Client: The target is a DUF427 domain-containing protein from Aurantimonadaceae: MSLPSDLTFKTEAQSEPVIIRRHDAVIAATKAAVLVHAGEVPVYYVPRADVYEEHLVETEAGPAPIGTGRARFWSVTASGGGVEKAVWMLEDPTGDLESLTGHFGFDPDPFNITVG

The starting nanobody, numbered sequentially along its chain: QVQLVESGGGPVEAGGSLRLSCAASGRISDNLKMAWFRQAPGKEREFLSVLGRNSGYTSIADSVKGRFTMSRDPAKITVYLQMNGLKPEDTAVYYCAATRSPILFGYESESAWDDWGQGTQVTVSS

Consultant: All structures and binding outcomes here are computed predictions, with no affinity measurements behind them.

Client: What does D30Y do in CDR1? D30 forms a salt bridge with target R22 and rests against P110.

Consultant: Predicted affinity falls sharply, and no reliable pose emerges. Tyrosine gives up the charge that pairs with R22 and adds bulk, either of which could be responsible.

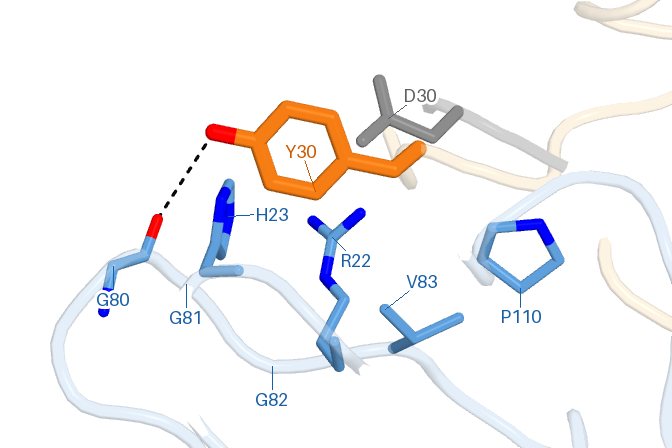
D30Y near target R22 and P110, with the old side chain gray, the new one orange and target residues blue. These views use one predicted model apiece and draw its polar contacts as dashes; a bond that most other predictions lack is treated as absent in the text.

Client: And L104F in CDR3? The leucine touches target V43, P65 and W88, with a backbone hydrogen bond to P65.

Consultant: Predicted binding is improved, making this the running best. Phenylalanine keeps the backbone bond and also reaches target A38, D107 and P108, so it probably fills this largely hydrophobic patch better.

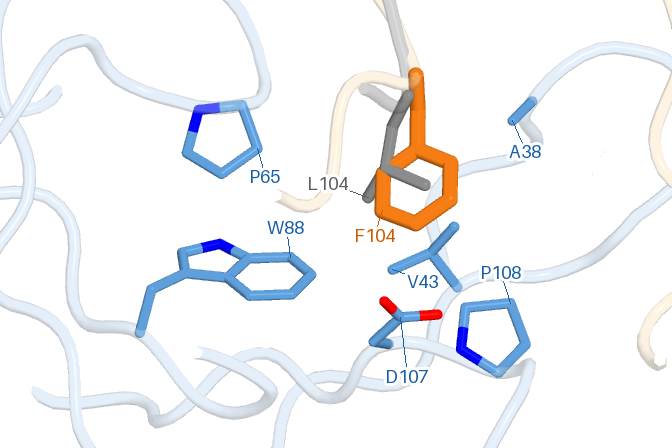
L104F among target A38, V43, P65 and W88.

Client: What about S59R, R100G, I103G and Y107R together? R100 pairs with target E84 and I103 grazes P65, while the others make no stable contact.

Consultant: The calculation strongly disfavors this variant and finds no dependable pose. Losing the salt bridge or loosening CDR3 with glycines could explain it, but the swaps cannot be separated.

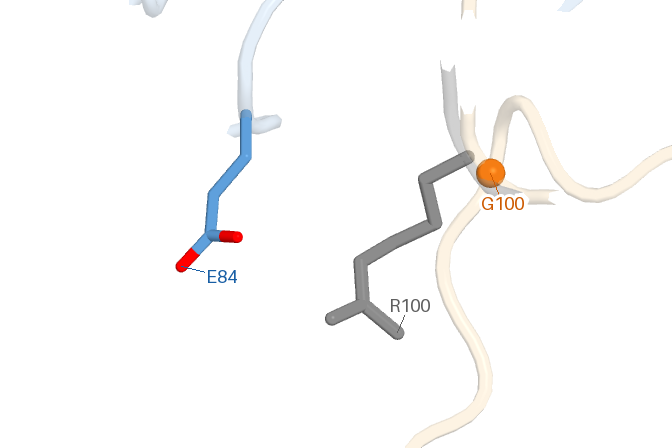
R100G beside target E84.

Client: Suppose we combine G52W, R53Q and N54G in CDR2 with E108W in CDR3. G52 skims target D109, R53 and N54 hydrogen-bond to it, and E108 has no steady partner.

Consultant: Predicted affinity rises, and all four join the running best. W52 meets target V41 and W108 meets M1 and L3, while G54 keeps a backbone bond to D109 and Q53 only brushes it. Added hydrophobic contact may help, though no swap can be credited alone.

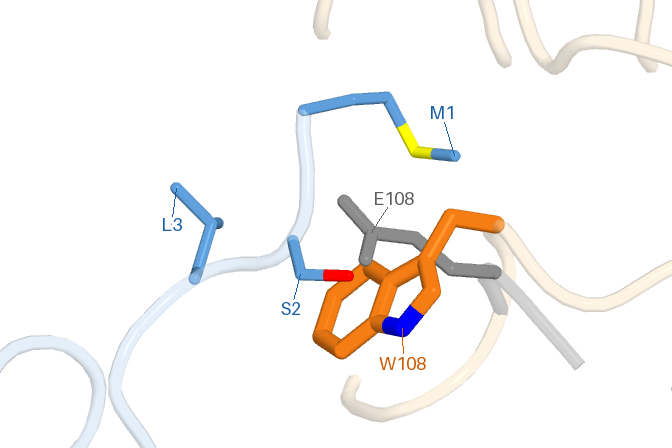
E108W near target M1, S2 and L3.

Client: How does F105I fare? This CDR3 ring lies against target S5, F9, I66, G67 and T68, and its backbone bonds to P65.

Consultant: Predicted binding is reduced. Isoleucine keeps the backbone bond but otherwise touches only target L7, suggesting that this surface needs a broad ring to cover it.

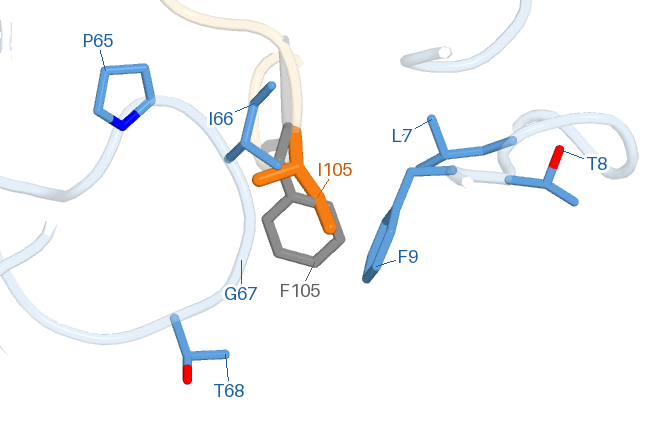
F105I with target L7, F9 and P65 through T68.

Client: And G54S, where the glycine has just its backbone bond to target D109?

Consultant: Predicted binding is essentially unchanged, so G54 stays. Serine adds a hydrogen bond to D109 and touches target P108, but binder S55 loses its bonds to D109. The gain and loss may cancel.

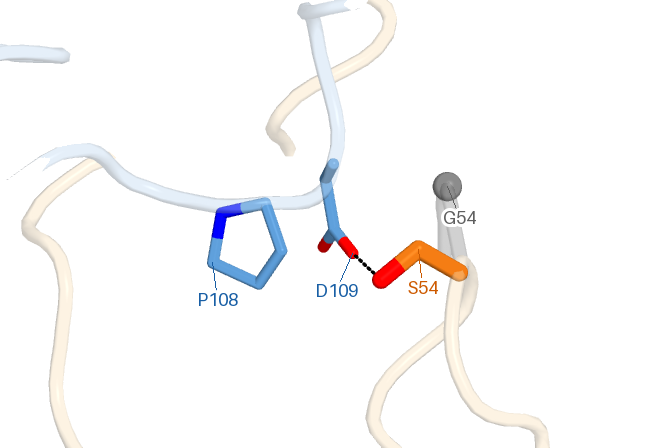
G54S near target P108 and D109, with the old binder overlaid on the new pose.

Client: What if that glycine changes through G54N, alongside I28T at a CDR1 position with no lasting contact?

Consultant: Predicted affinity holds about level, and neither swap is kept. N54 sits against target D109 and bonds to its backbone, while T28 stays unengaged. Position 54 appears tolerant.

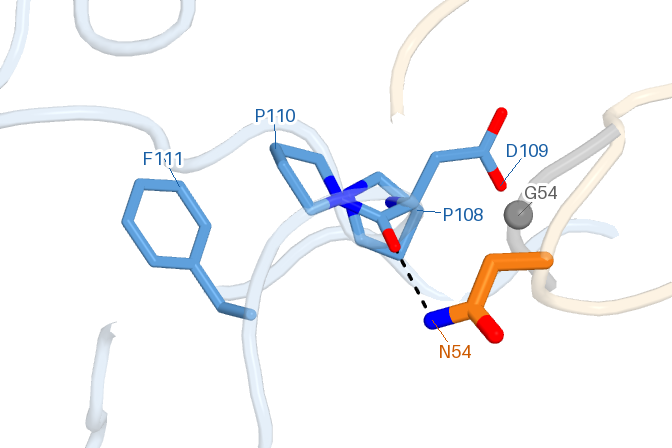
G54N beside target P108 through F111.

Client: Take D30N, N31T and P102L. D30 pairs with target R22, and N31 touches V83 and P110 and bonds to the E84 backbone. In CDR3, P102 nestles among target P65, F73, K85, W88 and D107.

Consultant: Predicted binding is greatly reduced, with no trustworthy pose. The variant removes an acidic charge and a loop-stiffening proline while altering N31, so the cause is unresolved.

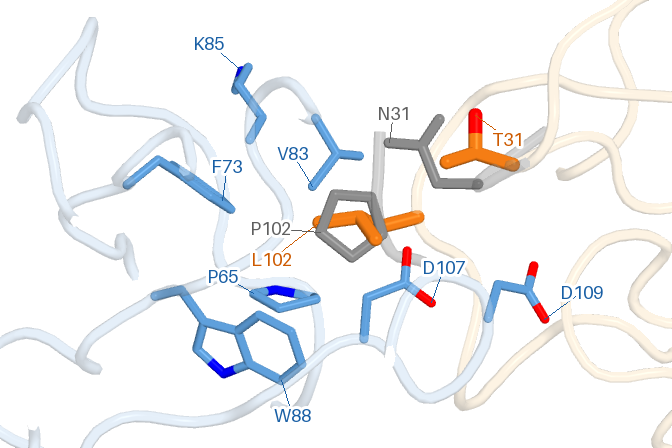
P102L and N31T with target P65, F73, V83 and W88.

Client: How about D30S, F104P and W108F? Besides D30's salt bridge, these positions supply F104's contacts around target V43 and W88, its backbone bond to P65, and W108's contacts with M1 and L3.

Consultant: The combination is heavily disfavored by the calculation, which settles on no clear pose. Proline lacks the backbone NH for hydrogen bonding and serine lacks the charge, but neither effect is isolated.

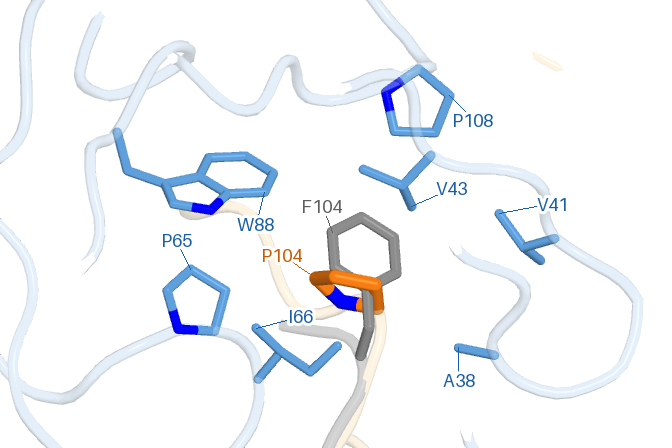
F104P among target V41, V43, P65 and W88.

Client: And P102E alone, replacing the proline beside target P65, F73 and W88?

Consultant: Predicted affinity falls steeply, without a credible pose. Glutamate would put a negative charge among aromatic rings and near target D107, and the loop may also miss proline's rigidity.

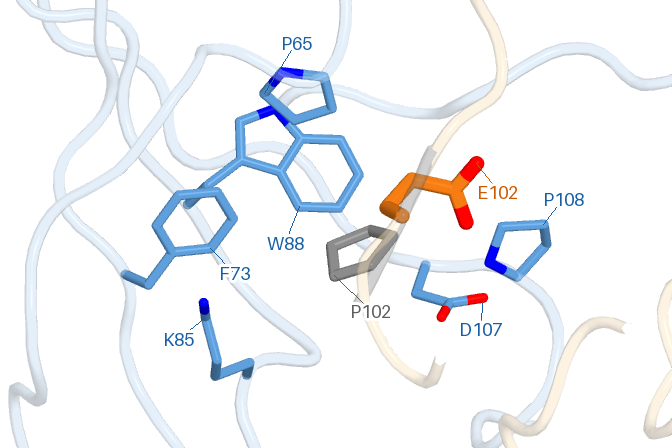
P102E among target P65, F73, W88 and D107.

Client: What of S55I with F105Y? S55 hydrogen-bonds to target D109, and F105 covers F9 and I66 through T68.

Consultant: The calculation disfavors the pair. I55 touches target V41 and D109 but loses the side-chain hydrogen bond. Y105 bonds to the target H37 backbone while giving up G67, T68 and the P65 bond. Either change could account for the decline.

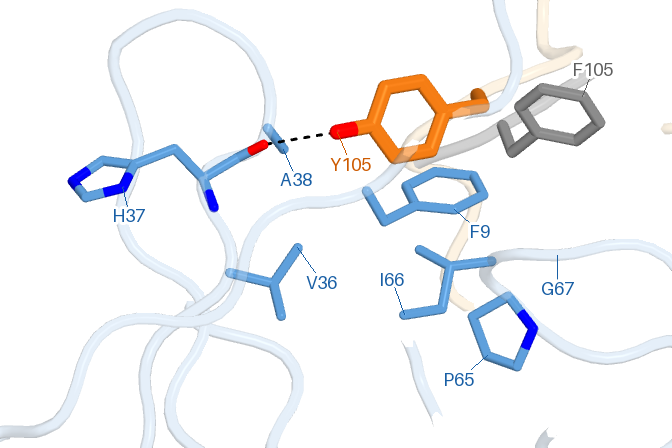
F105Y near target F9, H37, P65 and I66.

Client: What happens with Y57R in CDR2, where the tyrosine leans on target V41 and P42?

Consultant: Predicted binding is much reduced. Arginine hardly reaches V41, binder W52 loses that contact, and binder K33 loses its salt bridge to target D109. A flexible, charged chain seems a poor substitute for a ring here.

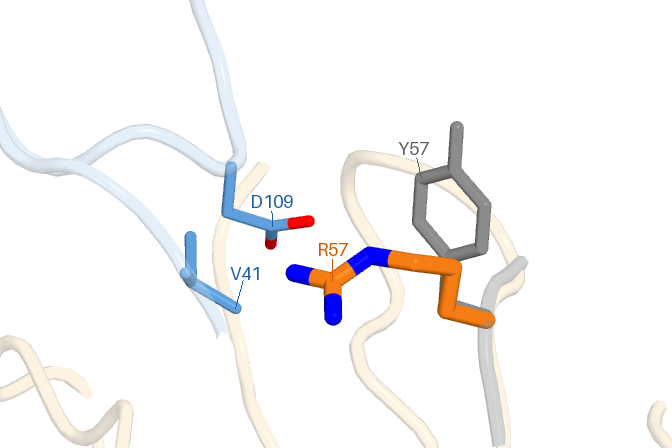
Y57R near target V41 and D109, with the old binder overlaid on the new pose.

Client: Consider R27N, I103V and F104M. R27 in CDR1 pairs with target E84, I103 grazes P65, and F104 fills the patch around V43 and W88.

Consultant: Predicted affinity falls a long way. N27 and V103 make no stable contact, and M104 keeps V43 and W88 but loses A38, V41, I66 and the P65 bond. The lost salt bridge and thinner packing may both matter.

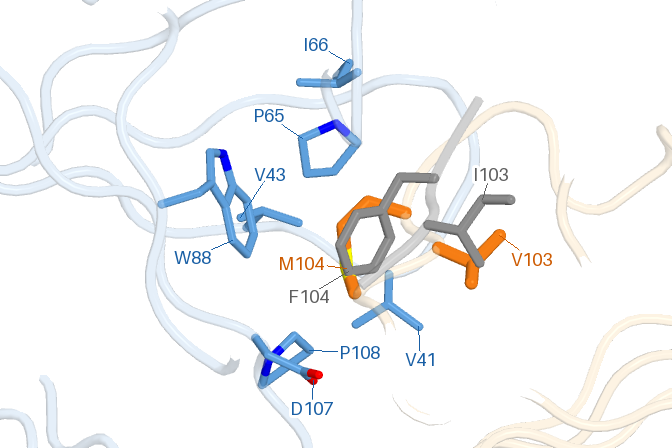
F104M and I103V near target V43, P65 and W88.

Client: And G54K with T99I? G54 has its backbone bond to target D109, while T99 in CDR3 has no steady contact.

Consultant: This variant is favored by the calculation and becomes the running best. K54 keeps the bond and lies against D109, and binder W108 gains target L7. Lysine plausibly suits the acidic surroundings, although I99, still without a target partner, could help by shaping the loop.

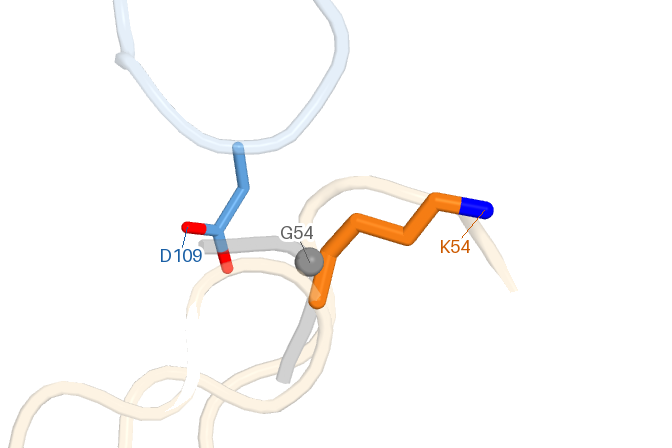
G54K beside target D109.

Client: What about R27K, S29Q, R100Y and P102I? Both arginines pair with target E84, S29 in CDR1 brushes V83, and P102 sits against P65, F73 and W88.

Consultant: The calculation disfavors it by a wide margin. K27, Q29 and Y100 find no stable partner, and I102 loses target F73 and K85. Leaving E84 without its salt bridges is one plausible cause.

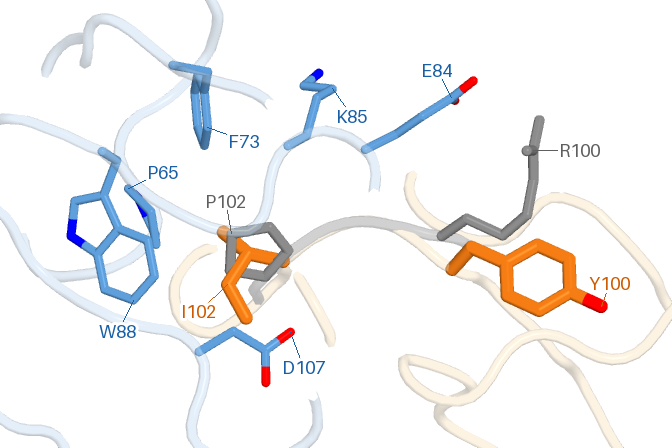
P102I and R100Y with target F73, E84 and W88.

Client: And S29K by itself, given the serine's light touch on target V83?

Consultant: Predicted affinity falls markedly. K29 makes no lasting contact and binder F105 loses target L7, but these small changes don't explain so large a drop.

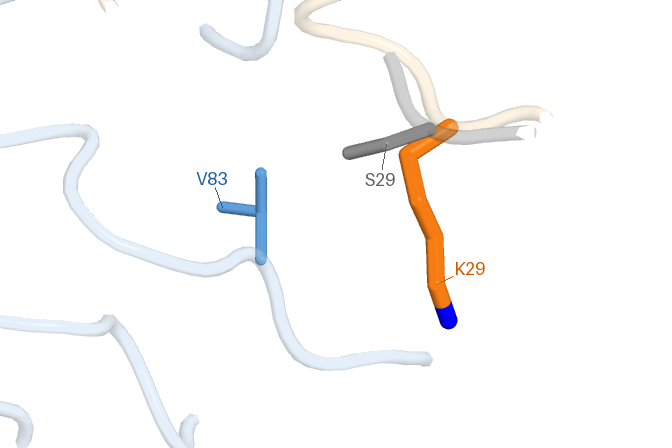
S29K near target V83.

Client: How do Y57H, F105Y and E110S fare? Y57 touches target V41 and P42, F105 covers L7, F9 and I66 through T68, and E110 in CDR3 has no steady partner.

Consultant: Predicted binding is improved, and all three are kept. H57 retains V41 and hydrogen-bonds to the side chain and backbone of target E40, while S110 stays unengaged. Y105 preserves the phenylalanine's contacts and P65 bond, unlike in the variant with S55I, so context seems to matter. The E40 bonds may explain the gain, but that is not isolated.

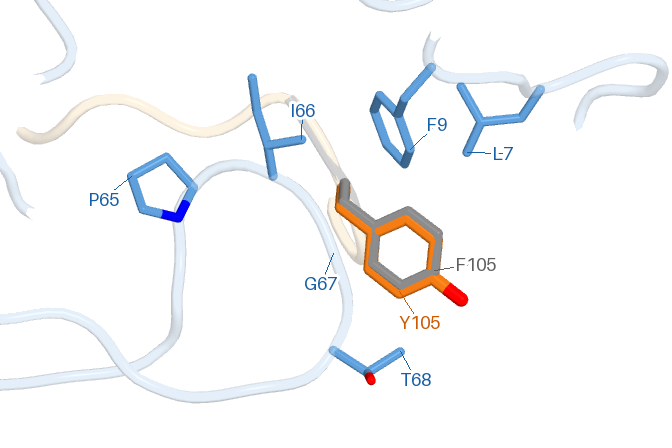
F105Y against target L7, F9 and P65 through T68.

Client: Which design is best overall?

Consultant: That last variant, whose predicted binding is far better than the starting design's, with a confidently modelled interface. It carries G52W, R53Q, N54K, Y57H, T99I, L104F, F105Y, E108W and E110S: QVQLVESGGGPVEAGGSLRLSCAASGRISDNLKMAWFRQAPGKEREFLSVLWQKSGHTSIADSVKGRFTMSRDPAKITVYLQMNGLKPEDTAVYYCAAIRSPIFYGYWSSSAWDDWGQGTQVTVSS

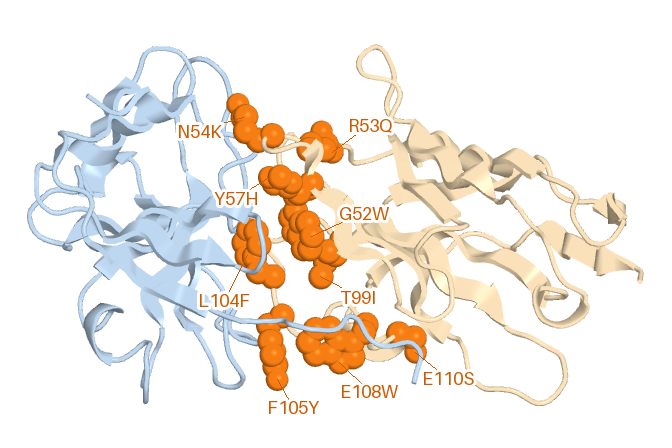
The final complex, with the target pale blue, the binder pale orange and side chains that differ from the start as orange spheres.

Client: So what does this target want from a binder?

Consultant: The predictions favor a hydrophobic CDR3 core: proline at 102 against target F73 and W88, phenylalanine at 104 near V43, and an aromatic ring at 105 over F9 and I66, with backbone bonds from 104 and 105 to P65. Tryptophans at 52 and 108, introduced with other swaps, extend the contact to target V41 and the N-terminus.

Around that core, they favor complementary charges: binder D30 with target R22, R27 and R100 with E84, and K33 with D107 and D109. Position 57 suits a ring beside target V41, with histidine also bonding to E40, while 54 accepts several side chains, including lysine, beside D109.

The clearest things to avoid are the single swaps that lower predicted affinity: D30Y, P102E, Y57R, S29K and F105I. Combinations that remove the salt bridges to target R22 or E84 are also consistently disfavored by the calculation.